Side-chain swaps in an antibody Fv against a Hymenobacter response regulator

Target, a response regulator receiver domain-containing protein from Hymenobacter (possibly one domain of it): MLKERHKIFVVDDDPFCLKLMENALRINGFEDVHSFESGATCLNALIEEPDIIFLDQVMDSVSGTDTLKAIKRFNPDIYVVFVSGQQQVEVAVESLKYGAFDYIVKDEQLTSKIGAVLAKILVVRTMLARQKPPRSSRLLSFFNLLSFTFTFLGGLSLFSH

Starting Fv: VH: EVQLLESGGGLVQPGGSLRLSCAASGFTFSDYTMNWVRQAPGKGLEWVSSIYWDDDDTYYADSLKGRFTISRDNSKNTLYLQMNSLRAEDTAVYYCARDDLARLDIWGQGTLVTVSS VL: QSVLTQPPSASGTPGQRVTISCTGTSSDIGNMNHLSWYQQLPGTAPKLLIYGANKRHSGVPNRFSGSKSGTSASLAISGLRSEDFADYYCGTTNLITGKGVFGGGTRLEIK

Folding the sequences together gives this model.
Amino acid sequence: MLKERHKIFVVDDDPFCLKLMENALRINGFEDVHSFESGATCLNALIEEPDIIFLDQVMDSVSGTDTLKAIKRFNPDIYVVFVSGQQQVEVAVESLKYGAFDYIVKDEQLTSKIGAVLAKILVVRTMLARQKPPRSSRLLSFFNLLSFTFTFLGGLSLFSH
Amino acid sequence: EVQLLESGGGLVQPGGSLRLSCAASGFTFSDYTMNWVRQAPGKGLEWVSSIYWDDDDTYYADSLKGRFTISRDNSKNTLYLQMNSLRAEDTAVYYCARDDLARLDIWGQGTLVTVSS
Amino acid sequence: QSVLTQPPSASGTPGQRVTISCTGTSSDIGNMNHLSWYQQLPGTAPKLLIYGANKRHSGVPNRFSGSKSGTSASLAISGLRSEDFADYYCGTTNLITGKGVFGGGTRLEIK
Repeated sequence: MLKERHKIFVVDDDPFCLKLMENALRINGFEDVHSFESGATCLNALIEEPDIIFLDQVMDSVSGTDTLKAIKRFNPDIYVVFVSGQQQVEVAVESLKYGAFDYIVKDEQLTSKIGAVLAKILVVRTMLARQKPPRSSRLLSFFNLLSFTFTFLGGLSLFSH
Repeated sequence: EVQLLESGGGLVQPGGSLRLSCAASGFTFSDYTMNWVRQAPGKGLEWVSSIYWDDDDTYYADSLKGRFTISRDNSKNTLYLQMNSLRAEDTAVYYCARDDLARLDIWGQGTLVTVSS
Repeated sequence: QSVLTQPPSASGTPGQRVTISCTGTSSDIGNMNHLSWYQQLPGTAPKLLIYGANKRHSGVPNRFSGSKSGTSASLAISGLRSEDFADYYCGTTNLITGKGVFGGGTRLEIK
């Protein structure tokens, strides 16, 4: 119910990886998920105001880093999580300086790692809602998120270990 | 109330320099990308420059050829445009505008720059 | 380099409907998702009317509407009023390059 209020974009030029991410998000209870095969198509869809973007580090036409920069320029409140292969960890860590919230390495534990990073995002959003009023377009999202994070954090404490 | 107020316009000779200021109030200035847009007399709008909340992220129209520098001072809630090597074609009203989600939702009233001998 | 083309003028009578076009090149087709429309009354600064090609900015009357198809966008004004006779600009930003562009503007005149 409350998880379906979060709009999530997934960006990866490999359709198999998109399916893996969609399934992992569904298992974690997020169903408003939109998939894109390129940075450019993601950027063209930002008018839909996603809350969270899972972004592949390496893509052929517009790099994950360039896509991240454009996303943050558009709306710095969007949480961007890099999703990288094990061979790209150094690049993923370097990209955190451009405003990515976190990164995930693609491995067998993808679903639990997605759950953990989503729990962190929900806590941070709850804390920010208490400190200052959000912009009017985001007000309902913050109130719904606050109600959800009390329930979600109670269920996700096992994932923080 | 959200407001933008430009200042620093005036008459300047060709080859001269001028610095425009835009004072912001009523919102958290450091959270927003800011833009300069100009309008020559009787002409349309022309985007000039933008600066992100990160001072290192600046963008310019190709027509400026490196003559203008956008900057901001978040501690003073002020946007700047340093204009050098001014030409007659730079004569325009200069507006500052707030960029919210790739749309210019708040505009100042503009300041006139006249480049003439 | 992106170019947005508008007719230089349009005319209408109070109470009628008018449309104003804005056409990009094929390279602008994705940028039309982020197209905005601005109104500039004589002697004043522009103000935002429409964003996202078809979404109305807060406080804008519902007689203003926007649409897009392919590389073209339209601003429609129904029930024309005397205060609607102004200049209208479309504009967009390339999110990759960070560069903005405006159409040349359309002057809406009373007929």

No binder here was made or assayed; all structures and binding effects are computed predictions. H: and L: mark the binder's heavy and light chains, and residues without a prefix belong to the target. Numbering runs sequentially along each chain.

The site centered on two helical stretches of the target. The light chain covered the first, at L43, N44, L46 and I47. The heavy chain gathered around R73 and F74 on the second, and reached the loop residues N75, P76 and R135. Both chains touched F74. Each variant was built on the parent, the best design up to that point.

The H:W53L variant was predicted to associate with the target more readily than the starting design. In CDR-H2, tryptophan had rested on P76; leucine kept that contact and also met R135. Backbone hydrogen bonds formed from H:D31 to R135 and from L:I96 to R73. The salt bridges from H:D57 to R73 and H:D100 to R135 were lost, as was the contact of L:H34 with N44. The smaller hydrophobic side chain may have let the interface settle more comfortably. This variant became the parent.

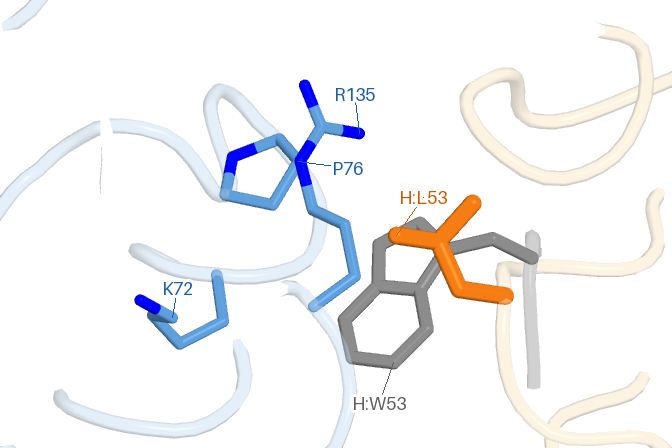
H:W53L near K72, P76 and R135, with the old side chain in gray, the new one in orange and target residues in blue. In every panel, a dashed line is a polar contact in that particular model; the description keeps to bonds found in a majority of the models.

Scored H:Y52K with L:G30T. Predicted verdict: a large loss. The CDR-H2 tyrosine had lain against R73; lysine stayed there and hydrogen-bonded to its backbone. In CDR-L1, threonine met N44, which glycine had only grazed, while elsewhere H:L53 lost R135. Replacing an aromatic ring with a positive charge beside an arginine was a plausible cause, but the two swaps were not separated. Neither was kept.

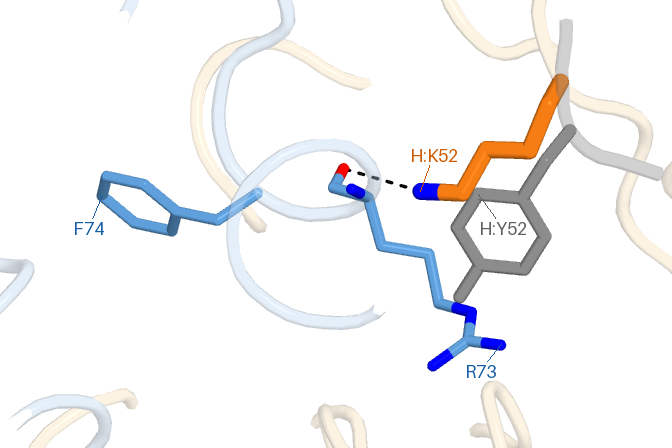
H:Y52K beside target residues R73 and F74.

H:A102P against the target: strongly unfavorable in the prediction. Alanine and proline both sat against F74 from CDR-H3, so the contacts did not explain the drop. Proline restricts the backbone and removes an amide hydrogen, which this loop may have tolerated poorly. Alanine stayed.

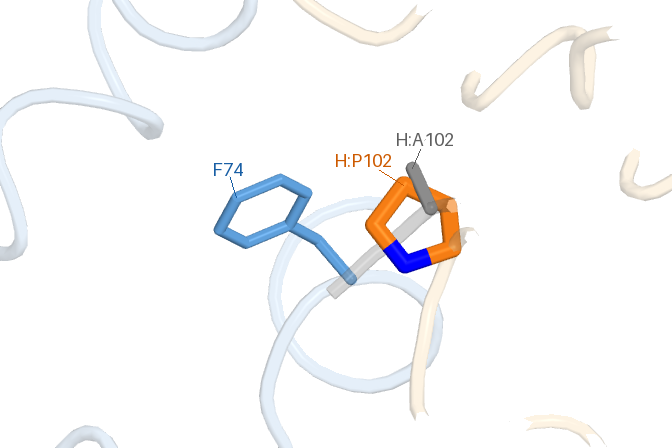
H:A102P beside target residue F74.

The H:L101F variant was expected to bind less readily than the parent. Phenylalanine touched F74 and N75 from CDR-H3, just as leucine had. The contacts offered no clear cause, though a rigid ring that gained no new partner may simply have been harder to accommodate. The swap was dropped.

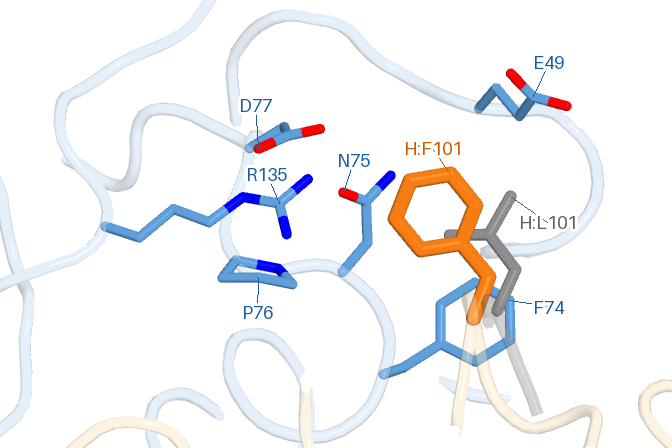
H:L101F among target residues including E49, F74, N75 and P76.

Scored L:I96L. Predicted verdict: neutral. This CDR-L3 residue kept its contact with L43 and its backbone hydrogen bond to R73, and as leucine it also reached V62. However, H:L53 slipped off R135 and H:Y59 no longer lay against R73. Gains and losses may have cancelled, and the parent was unchanged.

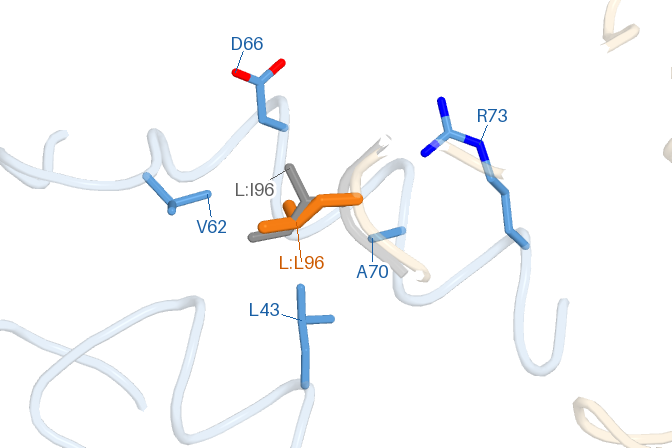
L:I96L with target residues L43, V62, D66, A70 and R73.

H:L53E against the target: predicted to be unfavorable. Where leucine had pressed against P76 and R135, glutamate hardly reached either and formed no salt bridge with the arginine. L:H34 also lost its hydrogen bond to the L43 backbone and its contacts with L46 and I47. Position 53 appeared to need nonpolar packing more than a complementary charge, and leucine remained.

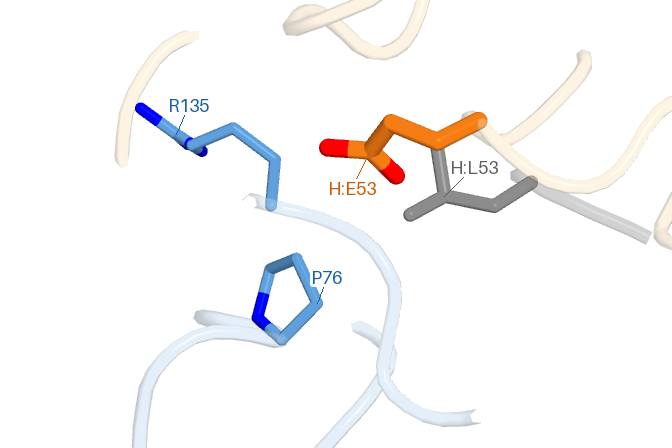
H:L53E near target residues P76 and R135.

The H:D31E variant was modelled as binding about as readily as the parent. In CDR-H1, either acid formed a salt bridge with K132, lay against R135 and hydrogen-bonded to it through the binder's backbone. The extra methylene preserved the charge and seemed to add nothing, so aspartate stayed.

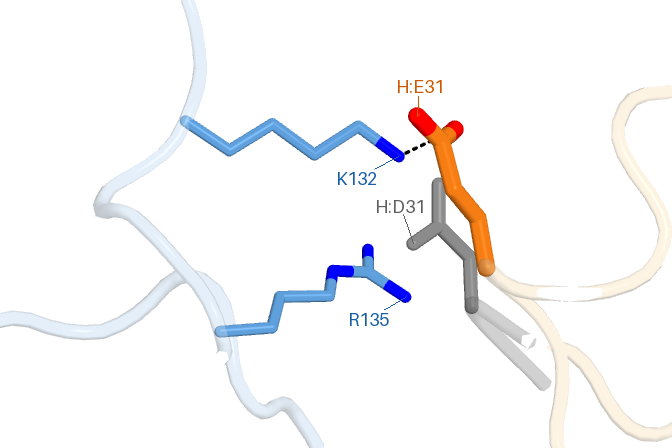
H:D31E near target residues K132 and R135.

Scored L:G30D. Computed verdict: neutral. Glycine had only brushed N44, whereas aspartate made a backbone hydrogen bond to it. Such a bond may do little more than replace one with water. The swap was not carried forward.

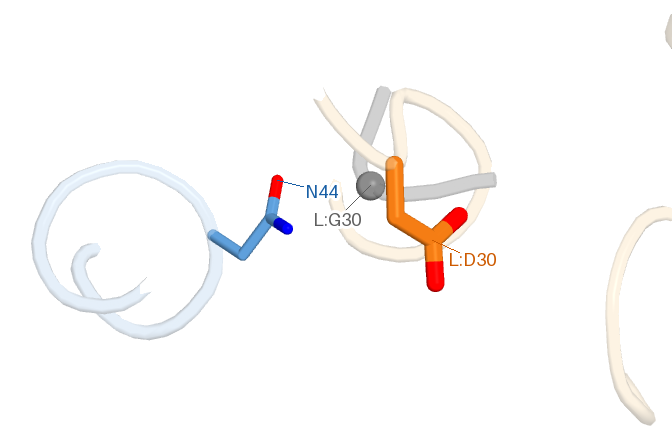
L:G30D beside target residue N44.

L:G30V against the target: no appreciable effect predicted. Valine turned glycine's glancing approach to N44 into contact with both L43 and N44. There was evidently room for a branched side chain, but filling it seemed to earn little. The parent kept glycine.

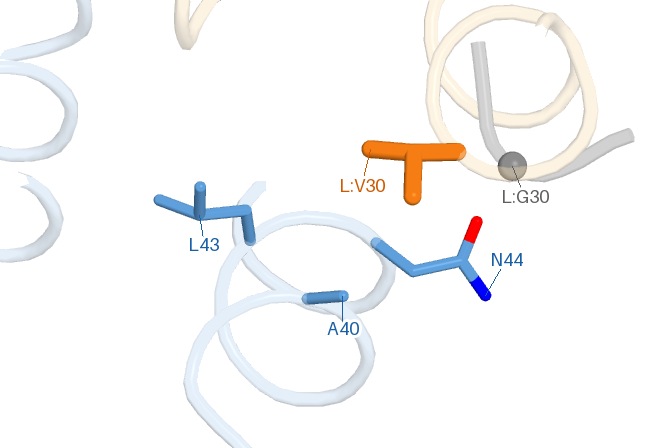
L:G30V with target residues A40, L43 and N44.

The L:L95I variant was predicted to associate less readily than the parent. From CDR-L3, leucine had spanned L43 and F74, with a backbone hydrogen bond to R73. Isoleucine kept all of this and added A70, so no missing contact accounted for the result. Branching closer to the backbone may have fitted this hydrophobic patch less well. Leucine was retained.

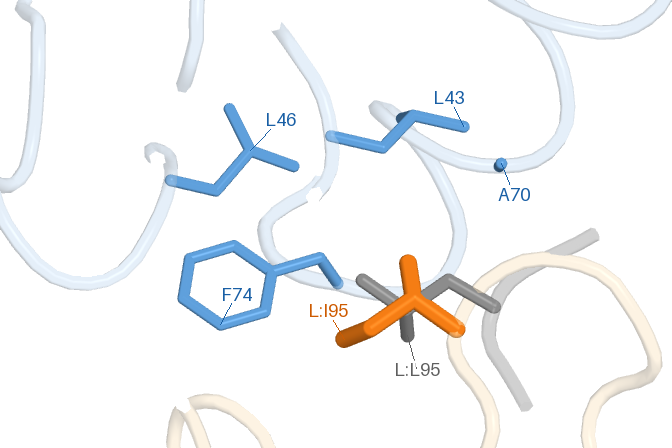
L:L95I among target residues L43, L46, A70 and F74.

Scored L:G30Y. Predicted verdict: neutral. Tyrosine rested on N44, which glycine had scarcely reached, and was not adopted. Acidic, branched and aromatic residues had now all been tolerated here. That pointed to H:Y52K as the likelier source of the earlier paired loss, although threonine had not been tried alone.

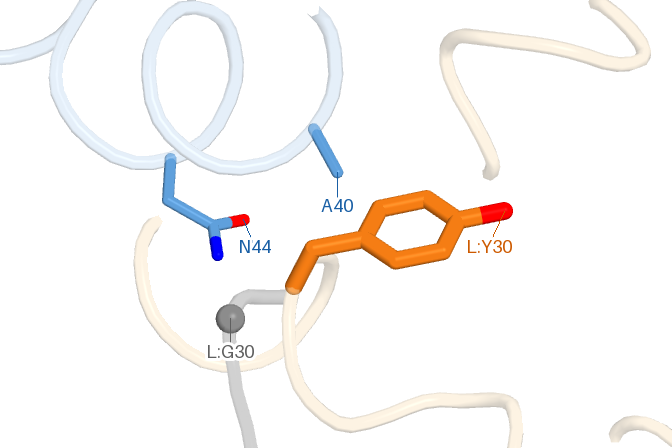
L:G30Y near target residues A40 and N44.

H:L101K against the target: predicted to be favorable. Lysine preserved leucine's contacts with F74 and N75 and added a salt bridge with E49, while H:D31 lost its backbone hydrogen bond to R135. Lysine's flexible hydrocarbon stem probably stood in for leucine while its charged tip reached the acid, a pairing that neither leucine nor phenylalanine could offer. This variant, carrying H:W53L and H:L101K, became the parent.

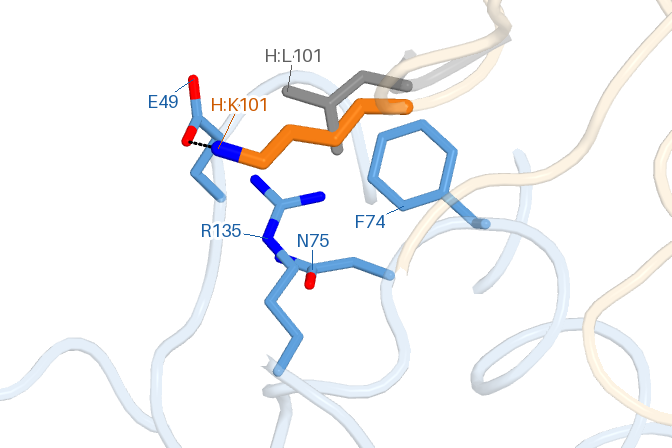
H:L101K with target residues E49, F74, N75 and R135.

The variant pairing L:N54T with L:K55R was expected to bind about as readily as the parent. Both swaps lay in CDR-L2, where position 54 made no lasting target contact before or after. Lysine at 55 had leaned on I47; arginine did too, adding a hydrogen bond to the I47 backbone and a salt bridge with E48. These bonds may have been worth little, or the threonine may have offset them. The parent stood.

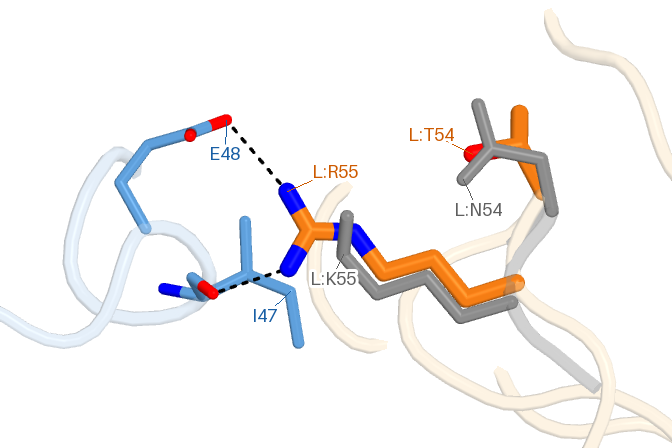
L:K55R and L:N54T with target residues I47 and E48.

Scored L:K55R with L:G98P. Predicted verdict: a gain. Arginine again kept the I47 contact and added bonds to the I47 backbone and E48. In CDR-L3, proline lay against R73 where glycine had made no stable contact, and L:I96 now reached V62. Proline may have steadied the loop as well as adding surface. The earlier neutral pair hinted that arginine was not sufficient, but neither swap was tried alone, so the gain belonged to the pair. Both entered the parent.

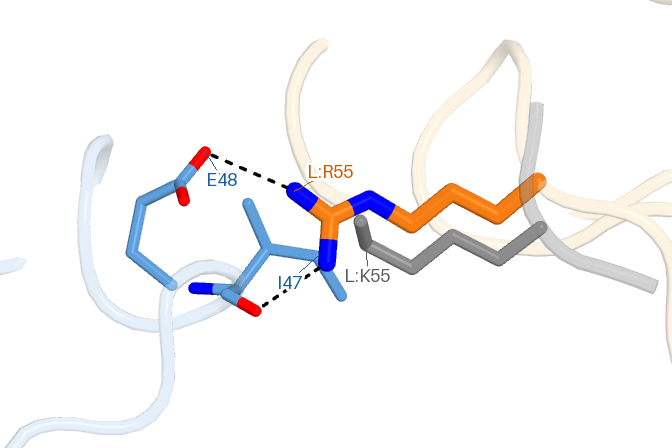
L:K55R beside target residues I47 and E48.

L:G52L against the target: computed to be unfavorable. In CDR-L2, glycine had only skimmed I47, while leucine contacted I47 and F74. L:R55 picked up a salt bridge with E49, but H:K101 lost its own bridge to E49 and its packing against E49 and F74. The added bulk appeared to displace the heavy-chain lysine from a useful position. Glycine stayed.

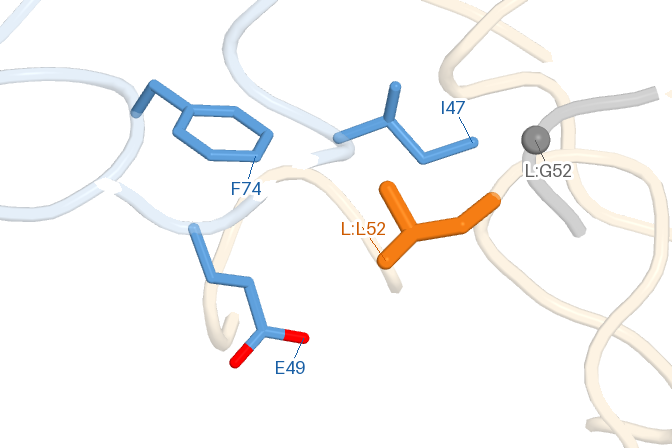
L:G52L with target residues I47, E49 and F74.

The variant combining H:D31R and L:L95K was predicted to bind less readily than the parent. At H:31, packing and a salt bridge with R135 gave way to a salt bridge with D77. At L:95, lysine held L43 but lost F74. H:K101 gained a backbone-to-backbone hydrogen bond with F74, while H:L53 came away from R135 and L:N33 no longer rested on N44. Either loosening the hold on R135 or placing a charge in a hydrophobic patch could have been responsible. Neither swap was kept.

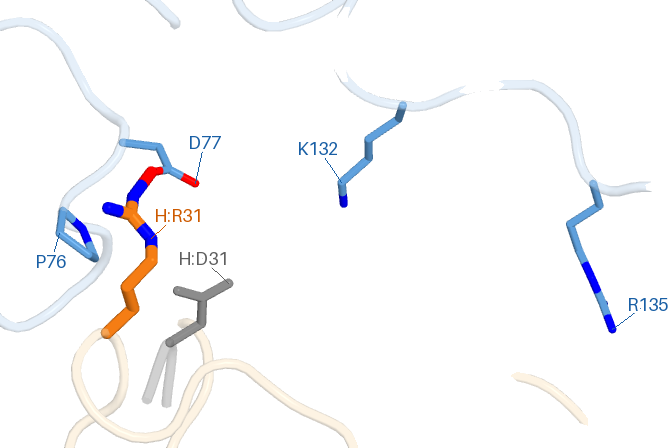
H:D31R with target residues P76, D77, K132 and R135.

Scored L:G30V on the current parent. Predicted verdict: neutral. Valine made fuller contact with N44 than glycine had, but L:N33 lost its hydrogen bond to the N44 backbone, possibly an even trade. The parent was unchanged.

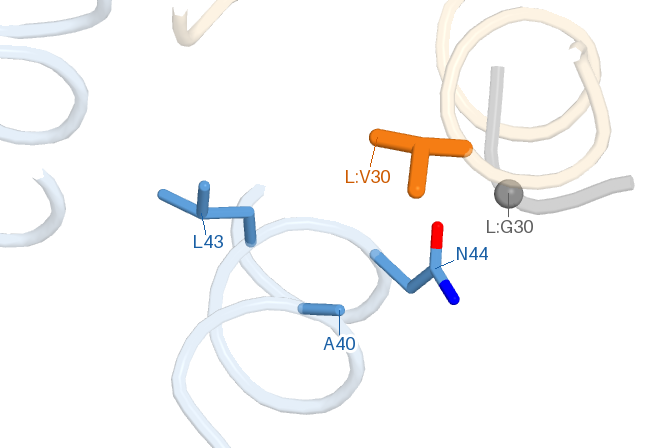
L:G30V near target residues A40, L43 and N44.

The best design overall carried H:W53L, H:L101K, L:K55R and L:G98P. It was predicted to be far better than the start, and its interface was modelled with confidence.

Final Fv: VH: EVQLLESGGGLVQPGGSLRLSCAASGFTFSDYTMNWVRQAPGKGLEWVSSIYLDDDDTYYADSLKGRFTISRDNSKNTLYLQMNSLRAEDTAVYYCARDDKARLDIWGQGTLVTVSS VL: QSVLTQPPSASGTPGQRVTISCTGTSSDIGNMNHLSWYQQLPGTAPKLLIYGANRRHSGVPNRFSGSKSGTSASLAISGLRSEDFADYYCGTTNLITPKGVFGGGTRLEIK

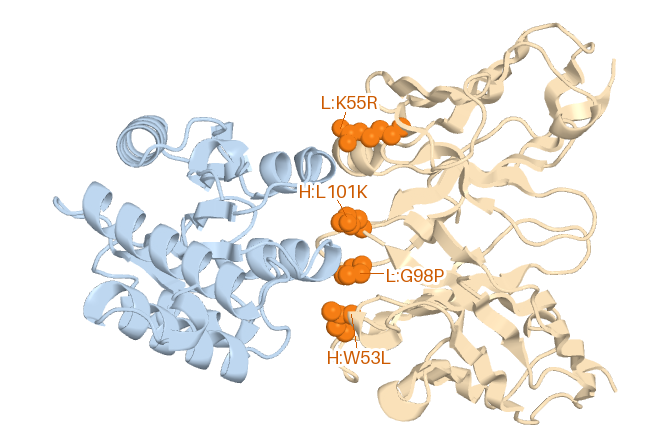
The whole final complex, with the target in pale blue, the binder in pale orange and side chains that differ from the start as orange spheres.

The predictions favored a close hydrophobic fit around L43 and F74, with leucine at L:95, isoleucine or leucine at L:96, and alanine at H:102. In the final model, L:N33 and L:H34 hydrogen-bonded to the backbone at N44 and L43, and L:Y51 covered I47. R73 was held by H:Y52, H:Y59 and a restored salt bridge from H:D57. Of these polar and aromatic anchors, only H:Y52 was varied.

Around that core, the models preferred leucine to tryptophan or glutamate at H:53, against P76 and R135, and accepted either acid at H:31. They favored lysine at H:101, where it could lie along F74 and pair with E49. Arginine at L:55, facing I47 and E48, was favored together with proline at L:98, facing R73.

The predictions argued against proline at H:102, phenylalanine at H:101, isoleucine at L:95 and leucine's bulk at L:52. Positive charges at H:52, H:31 and L:95 were also suspect, though seen only in paired swaps. Extra contact alone was a poor guide: no single swap at L:30 improved predicted binding, and new contacts at L:52 came at a neighbor's expense.